# Nanobody mutations against a MerR family regulator

The surface this nanobody covers is largely helical, with charged side chains interspersed among hydrophobic ones. It belongs to a MerR HTH family regulatory protein from Actinomycetes, and the sequence shown may be just one domain.

Target: MKRSLLTAEEQTVRAALTTVEDVERVVLGMTQRDAKTRESRDLLCSVIDRTLKATPPVRPAVAARVLGLTEKTVRHWAKEGVLTLKQATPDSPKRLDPERLHEVLHLVRDLRAAGQTRGLLDEVWRRLNDQALLDREDLQESLAQMRRGEGAVLVARDDA

Starting nanobody: QVQLVESGGGVVQTGDSLMLSCTVSGHTFSRASVGWFRQTPRKQREFVAAIKLKFGNTIYGNSVKGRFTVSRDNAKNMVYLRMNSLKPEDTAVYFCAVLQGLLGPRSDPEEYDYWGQGTQVTVSS

The predicted pose of the binder on its target:
């Protein structure tokens, strides 16, 4: 892969994410709930949506530069499910979803700002999945109850 | 425009479980989250839980972590709040709300765009 192409792709992704971040900051400041403010807020949300949708799925080499990680690490994070793979067709190269990439970038930035240098994957994964682990404990009891109660529903014992 | 309707509230006893539902209709963007909040007459609105619709990321308020679970069914445009091990202090009007355009689920009610009318949950001793 040519270095000039890689740099151009990185710059394109960073520009899209910076645009989203700038618009998000404006949306955060719009706290009034009148009709004009809500309409303006919706328009800005549509800009975010279009910007992310117009951003092509990101090559692992490009994601590595954006995250400040090695390409090997990015591929490992994708295999572990921290980064979301997208594939246009079954035979096309797998690439990364830019919206998930942006979410992970914010977690990585936060962790680095807090001084976390070891176990970054585990801590990012934990922050993405902490609530899911609590759900698994509840789900196991709910599944046990469903077995005793004729098991028609996969949700918790009082969800149906 | 987005409309939200909560259902599933009621009167239960301490230790019971209850599931609330939030029907989300109208236009949501790809970066949308649904949050659950609760309010009593004498207190400010308290964050309960939130979920990002696309990726399913969740956050929980400290007072409910480990007891409550938020989930979504995007095919049905539904978000759920399963409340286990209910206590009298969980008594409140529960609201669901939508936040669009922002990263991750968030806990600040001032950031949420659209709100439901609320459903009452009462937990007896």
């Amino acid at each position: 892969m040519k270095r000039s192409l890689l740099t151009a792709e990185e710059q394109t992704v960073r520009a899209a994410l910076t645009t989203v971040e700038d618009v998000e900051r404006v949306v955060l400041g719009m706290t009034q709930r009148d009709a004009k403010t809500r309409e303006s807020r919706d328009l800005l949300c549509s800009v975010i949506d279009r910007t992310l949708k117009a951003t092509p799925p990101v090559r692992p080499a490009v994601a590595a530069r954006v995250l400040g990680l090695t390409e090997k690490t990015v591929r490992h994070w994708a295999k572990e499910g921290v980064l979301t793979l997208k594939q246009a067709t079954p035979d096309s190269p797998k690439r990364l979803d830019p919206e998930r990439l942006h979410e992970v970038l914010h977690l990585v930035r936060d962790l680095r700002a807090a001084g976390q240098t070891r176990g970054l994957l585990d801590e990012v994964w934990r922050r993405l999945n902490d609530q899911a682990l609590l759900d698994r404990e509840d789900l196991q009891e709910s599944l046990a109850q469903m077995r005793r109660g004729e098991g028609a529903v996969l949700v918790a014992r009082d969800d149906a | 425009q987005v409309q939200l309707v909560e259902s599933g509230g009621g009167v239960v006893q301490t230790g019971d479980s209850l599931m609330l539902s939030c029907t989300v209709s109208g236009h949501t963007f790809s970066r949308a989250s649904v949050g659950w909040f609760r309010q009593t007459p004498r207190k400010q609105r308290e964050f309960v839980a939130a979920i990002k619709l696309k990726f399913g990321n969740t956050i929980y308020g400290n007072s409910v972590k480990g007891r409550f679970t938020v989930s979504r069914d995007n095919a049905k445009n539904m978000v759920y709040l399963r409340m286990n091990s209910l206590k009298p202090e969980d008594t409140a009007v529960y609201f669901c709300a939508v936040l669009q355009g922002l990263l991750g689920p968030r806990s600040d009610p001032e950031e949420y765009d659209y709100w439901g009318q609320g459903t009452q949950v009462t937990v007896s001793s």

No experiment backs these structures or binding outcomes; all are predictions. Numbering runs sequentially along each chain rather than by an antibody scheme. Each round mutates the binder and compares it with the reference, the best design so far.

## Round 1: F to T at position 29, S to D at 30, G to P at 104

In CDR1, F29 rests against target C45, S46 and D49, and S30 hydrogen-bonds to D49. G104 in CDR3 has no lasting contact.

These mutations are predicted to weaken binding, so the reference stays. T29 keeps only C45, while D30 pairs with target K53 but sits near acidic D49 and E99. The binder shifts, losing salt bridges from K52 and K54. The smaller contact at 29 may contribute.

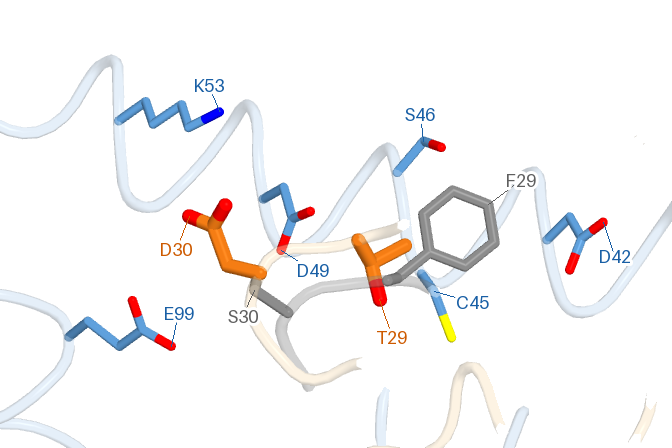
Mutations at 29 and 30 near target C45, D49 and K53, with old side chains gray, new ones orange and target residues blue. Only one of the repeated predictions is pictured each time, with dashes for its possible hydrogen bonds; some don't hold up in repeat predictions, and the text doesn't count them.

## Round 2: F to T at position 29, S to D at 30, G to M at 101

F29 and S30 again start out against target D49, while G101 in CDR3 grazes target E24, C45 and I48.

The predicted grip loosens greatly. The variant cannot be placed reliably, leaving no contacts to explain why.

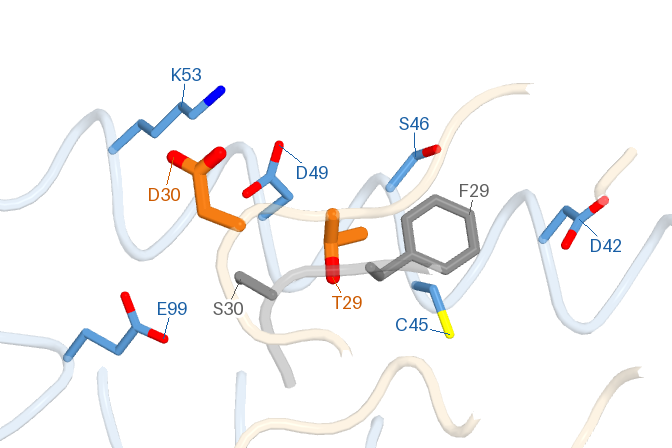
T29 and D30 with target C45, D49 and K53.

## Round 3: S to G at position 30, T to S at 58, L to V at 102, P to K at 109

S30 bonds to target D49, T58 in CDR2 touches target Q131, and L102 in CDR3 covers target E24, V27 and L28. P109 makes no steady contact.

Adding these mutations should make binding tighter, and all are carried forward. V102 keeps the same partners, while G30, S58 and K109 only brush the target. The binder shifts and its Q100 gains a hydrogen bond to target D42. Smaller side chains may ease the fit, though none is tested alone.

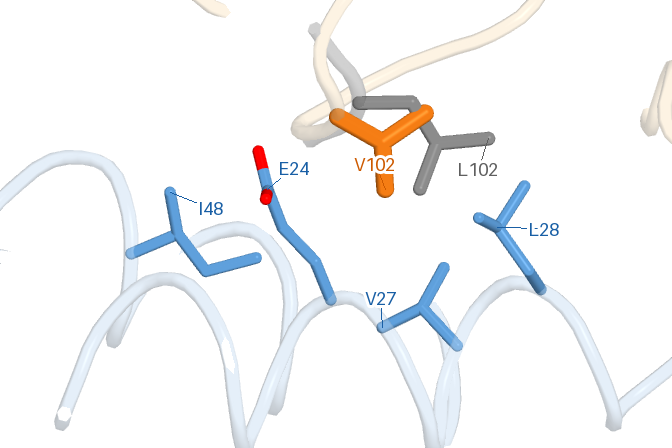
L to V at position 102, beside target E24, V27 and L28.

## Round 4: F to H at position 29, R to Y at 31, Y to I at 112, D to E at 113

F29 lies on the target's C45 helix, and R31 forms salt bridges with target E24 and E99. In CDR3, Y112 skims target R33 and D113 pairs with target R41.

It would seem that predicted affinity ends up far lower. No dependable pose emerges, so the cause stays open.

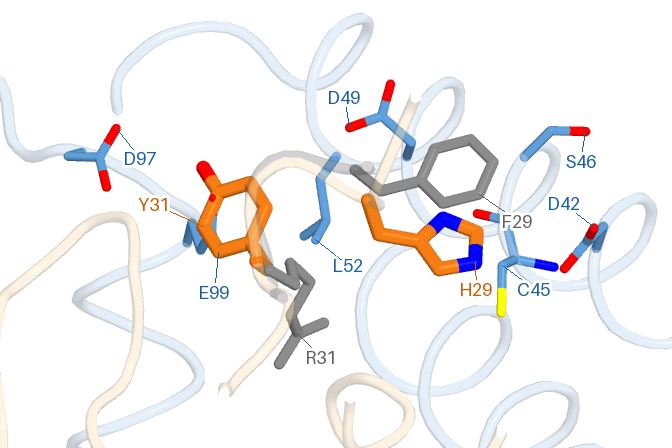
Y31 and H29 laid onto the earlier pose, near target C45, D49 and E99.

## Round 5: G to S at position 30, L to W at 53, L to D at 99, Q to R at 100

G30 grazes target D49 and E99, L53 has no steady partner, L99 brushes target L28 and R41, and Q100 bonds to target D42.

The computation predicts much weaker binding. S30 hydrogen-bonds to D49 and E99 and the binder's R100 pairs with D42, while W53 and D99 make no lasting contact. However, the binder moves, breaking the bonds from its R31 to E99 and its L103 to target E24. Those losses may outweigh the gains.

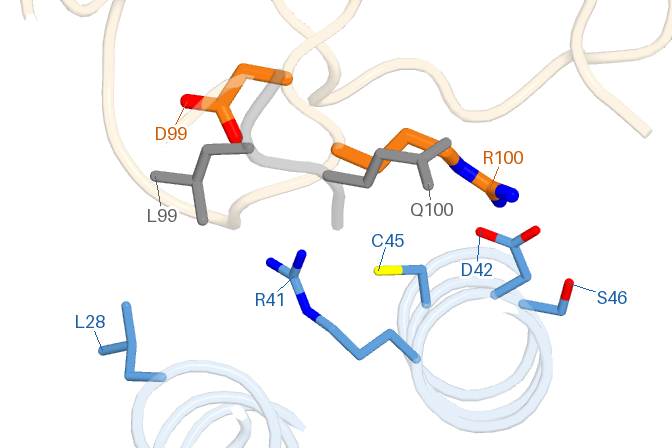
Binder R100 and D99 near target L28, R41 and D42.

## Round 6: R to I at position 31, S to Y at 58, Q to Y at 100, E to N at 110

R31 bridges target E24 and E99, and Q100 bonds to target D42. S58 lightly touches target D130 and Q131, as E110 does target T31.

The modelled grip loosens sharply. The placement is too uncertain to show why.

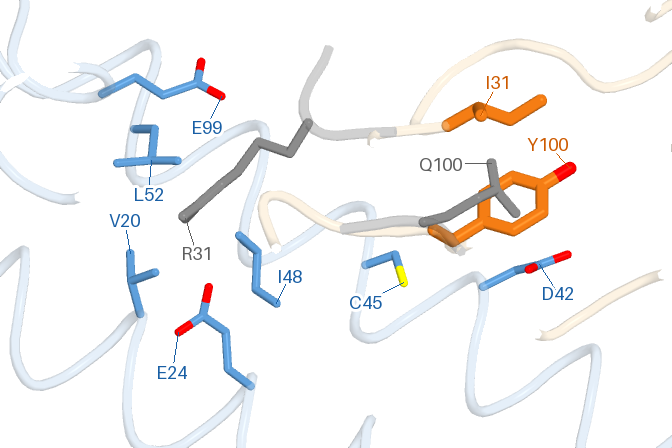
I31 and Y100 laid onto the earlier pose, near target E24, D42 and E99.

## Round 7: F to T at position 29, R to G at 31, V to L at 102, K to P at 109

F29 covers target C45, S46 and D49, and R31 reaches target E24, L52, E99 and H102. V102 meets target E24, V27 and L28, and K109 skims target R33.

With these mutations, binding should be weaker. In a shifted pose, T29 loses S46, G31 retains just a backbone bond to E99, L102 keeps only L28, and P109 loses touch. The thinner coverage plausibly explains the decline.

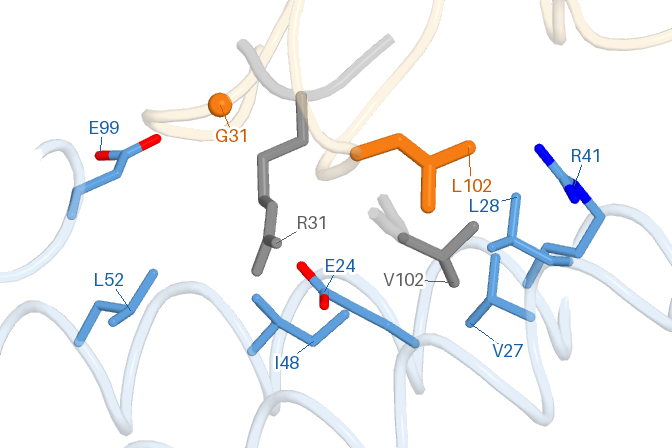
L102 and G31 with target E24, L28 and E99.

## Round 8: F to P at position 29, K to V at 54, N to E at 57, L to R at 103

F29 sits on the target's C45 helix. In CDR2, K54 pairs with target E99 and N57 bonds to target E103. L103 in CDR3 leans on target E103 and H106.

Predicted affinity appears to fall steeply, and no trustworthy pose results. Losing a charge pair and hydrophobic contacts together could be responsible.

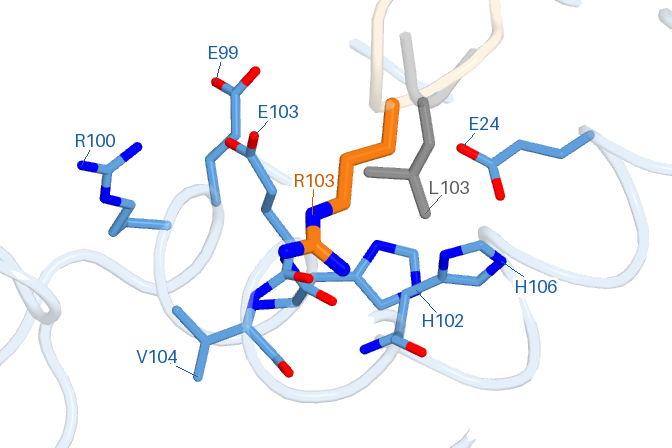
R103 laid onto the earlier pose, near target E24, E103 and H106.

## Round 9: R to E at position 31, F to T at 55, G to N at 101, Y to W at 114

R31 pairs with target E24 and E99, and F55 lies against target E99 and R100. G101 grazes target I48, while Y114 contacts target R38 and D42.

These mutations are predicted to weaken binding greatly. The pose is unresolved, though E31 would put negative charge between acidic neighbors.

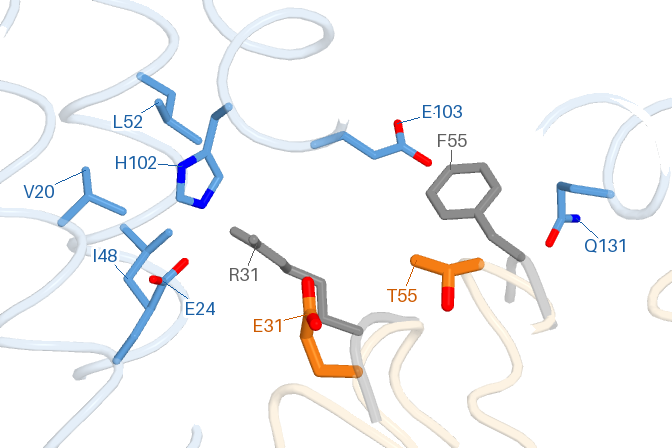
T55 and E31 with target E24, H102 and E103.

## Round 10: N to T at position 57, V to L at 102, K to P at 109, E to Q at 111

N57 contacts target E103 and L128, V102 covers target E24, V27 and L28, and K109 skims target R33. E111 touches target L28 and bonds through its backbone to target R41.

The computed grip loosens considerably. The binder shifts: T57 meets only target N129, L102 only L28, Q111 just brushes R33, and P109 has no partner. Contact loss across both CDR2 and CDR3 is the likely cost.

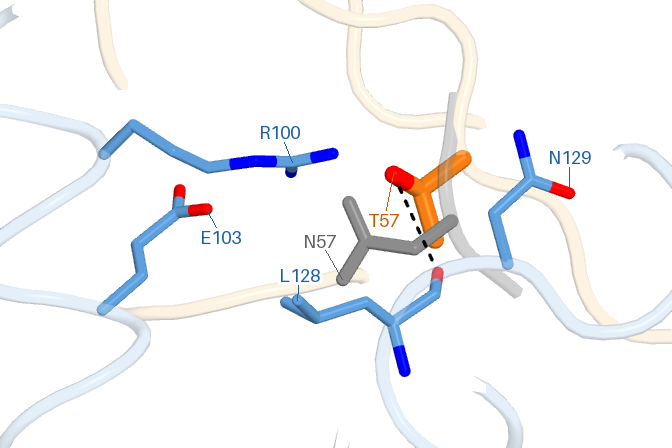
N to T at position 57, near target E103, L128 and N129.

## Round 11: R to G at position 31, G to M at 101, G to P at 104

R31 contacts target E24, L52, E99 and H102. G101 only grazes target E24, C45 and I48, and G104 grazes target E103.

Together these should make binding tighter, and the variant becomes the reference. The pose shifts, with M101 lying across target E24, V27, L28 and I48, and P104 against target E103, H106 and L107. G31 just skims E99. Removing arginine may make room for CDR3 to bury more hydrophobic surface. Each mutation appeared earlier in a losing set, always alongside T29, so context evidently matters.

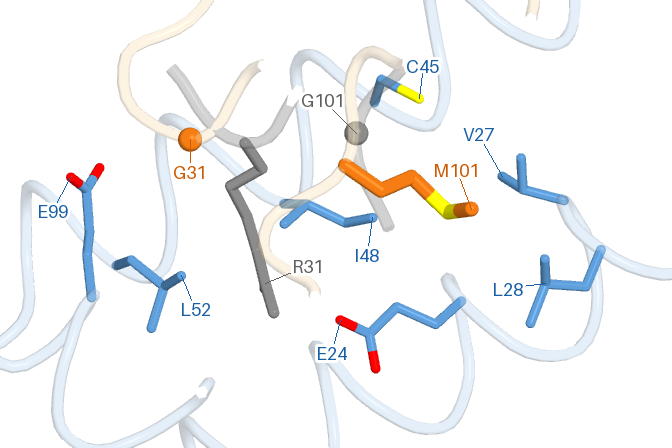
G31 and M101 with target V27, L28, I48 and E99.

## Round 12: F to Y at position 29, N to W at 57, Y to T at 114

F29 rests on the target's C45 helix. N57 now hydrogen-bonds to target R100 and the L128 backbone, and Y114 contacts target R38 and D42.

It would seem that modelled affinity drops a long way. Y29 keeps its contacts and adds bonds to D42, but T114 loses contact, and W57 trades hydrogen bonds for contact with target L107 and L128. Binder I59 and Y60 also leave target D130 as the pose shifts. The losses at 57 and 114 are the likelier causes.

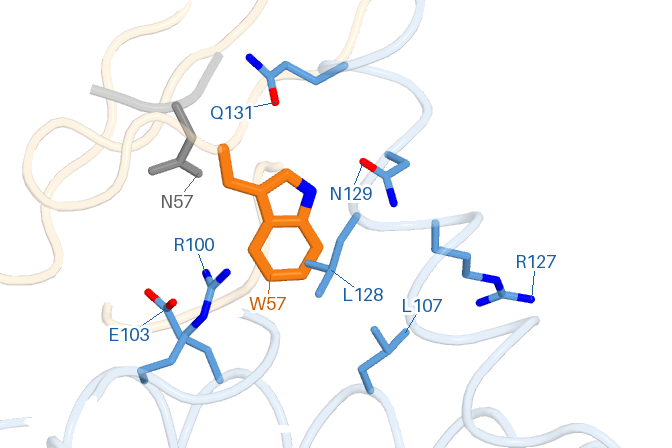
N to W at position 57, near target R100, L107 and L128.

## Round 13: F to N at position 29, G to A at 30, M to K at 101

F29 and the G30 backbone contact target D49, while M101 covers the target patch around V27, L28 and I48.

The prediction is for much weaker binding, with no reliable pose. Lysine's charge probably suits that hydrophobic patch poorly, though it is not tested alone.

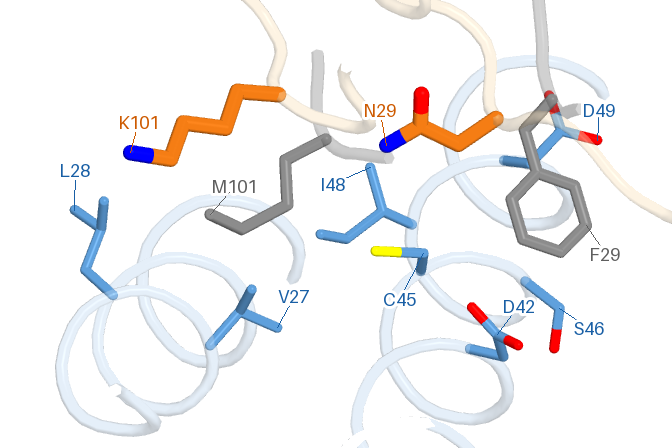
K101 and N29 with target V27, L28, C45 and I48.

## Round 14: G to D at position 30

G30 offers a backbone hydrogen bond to target D49.

The predicted grip tightens, and D30 joins the reference. It forms a salt bridge with target K53, which apparently outweighs the lost bond and the like charges of target D49 and E99. This mutation stands alone, so it earns the credit. The setbacks with D30 in rounds 1 and 2 probably reflect its companions or the earlier background.

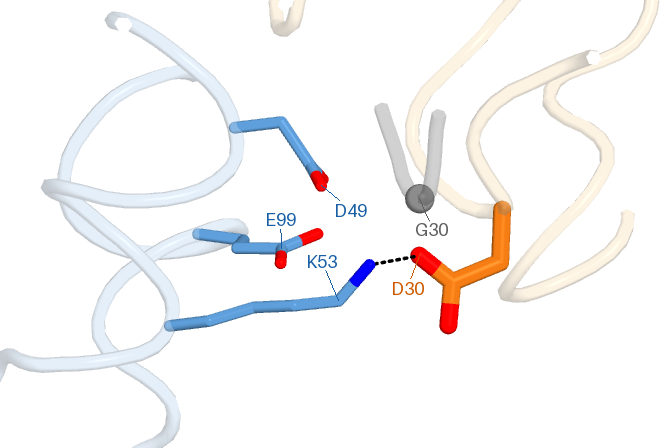
G to D at position 30, among target D49, K53 and E99.

## Round 15: D to F at position 30, F to M at 55, S to G at 58, P to A at 104

D30 pairs with target K53, and F55 covers target T84, D97 and R100. The S58 backbone bonds to target N129 and D130, and P104 meets target E103, H106 and L107.

This set should make binding far weaker. No clear pose forms, but giving up the salt bridge and both rings may contribute.

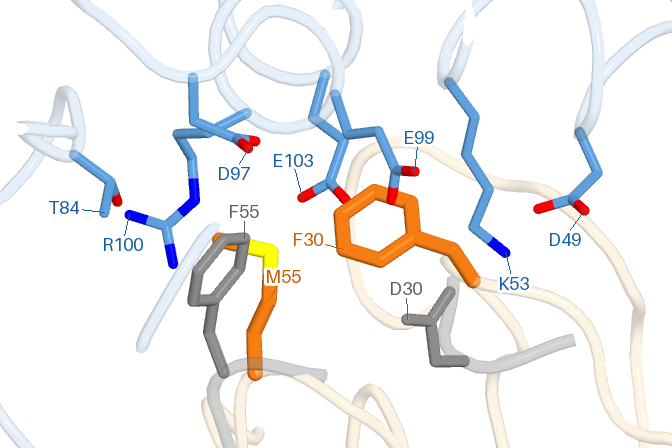
F30 and M55 laid onto the earlier pose, near target K53, T84 and R100.

## Round 16: D to F at position 30, S to Y at 58, I to M at 59, Y to N at 114

D30 pairs with target K53, S58 and I59 lie along target D130, and Y114 contacts target R38 and D42.

Predicted affinity looks far lower, and the placement is again uncertain. F30, shared with round 15, cannot pair with K53 and is one suspect.

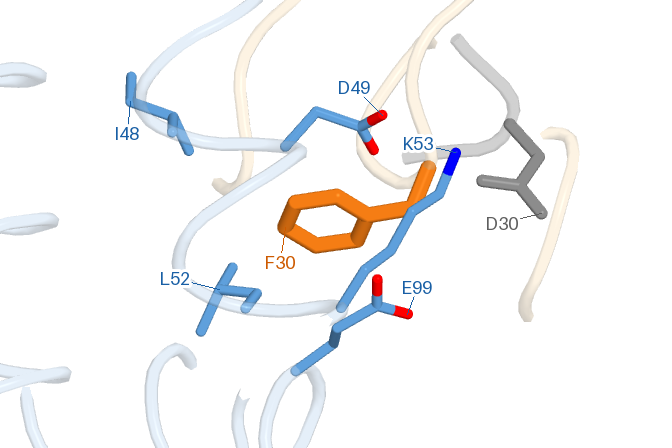
D to F at position 30, near target D49, K53 and E99.

## Round 17: N to D at position 57, L to D at 99, V to F at 102

N57 bonds to target R100 and L128, and L99 has no steady partner. V102 now sits among target I48, L52, E99, H102 and E103.

These mutations are predicted to strengthen binding and are kept. D57 forms a salt bridge with R100 and a hydrogen bond to target N129, despite nearby E103. F102 lies against I48, L52 and E99, while binder D99 stays out of contact. The charge pair and the larger hydrophobic side chain may both help, but their shares cannot be separated.

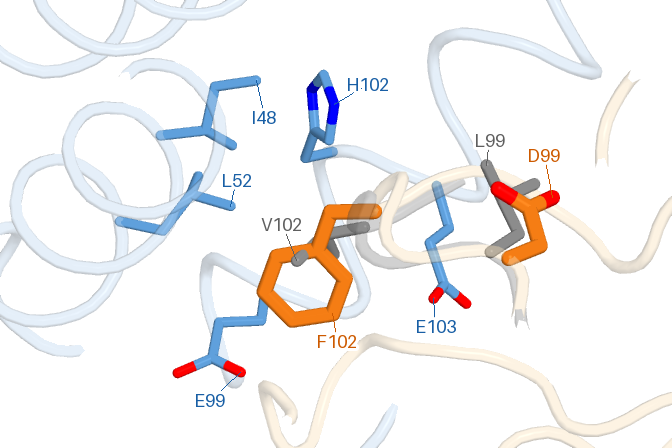
Binder F102 and D99, with target I48, L52 and H102.

## The resulting design

The round 17 variant is the best overall, with a confidently modelled interface and far stronger predicted binding than the start.

Final nanobody: QVQLVESGGGVVQTGDSLMLSCTVSGHTFDGASVGWFRQTPRKQREFVAAIKLKFGDSIYGNSVKGRFTVSRDNAKNMVYLRMNSLKPEDTAVYFCAVDQMFLPPRSDKEEYDYWGQGTQVTVSS

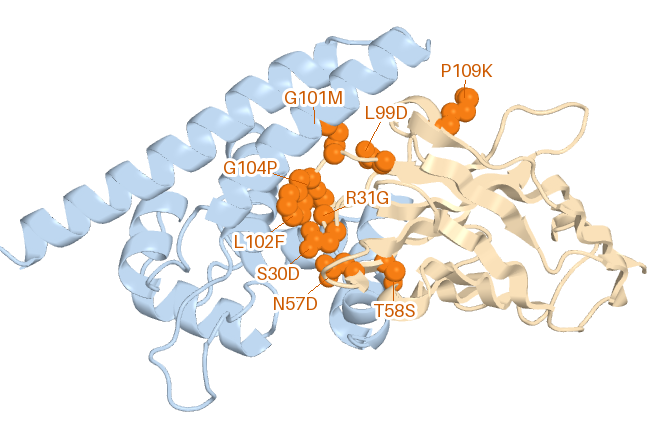
The final complex, target pale blue and binder pale orange, with side chains that differ from the start as orange spheres.

## What the target wants

The predictions favor a hydrophobic CDR3 stretch: M101 on target V27 and L28, F102 on target I48 and L52, and L103 and P104 around target H106. Glycine at 31 accompanies this arrangement. They also favor keeping aromatic residues: F29 on the target's C45 helix, F55 against target R100, and Y114 by target R38 and D42. Every variant replacing one of these fares worse, although always with other mutations present.

Around this core, the models favor complementary charges. Binder D30 pairs with target K53, the only gain tested alone. Binder D57 pairs with target R100, and D113 with target R33 and R41, while binder K52 and K54 meet target E103, D97 and E99. Binder positions 58 to 60 and K65 hold target D130.

The results argue, tentatively, against charge at 101 or 103, bulky rings at 30, 57 or 58, and new polar contacts that come at the expense of the surrounding fit.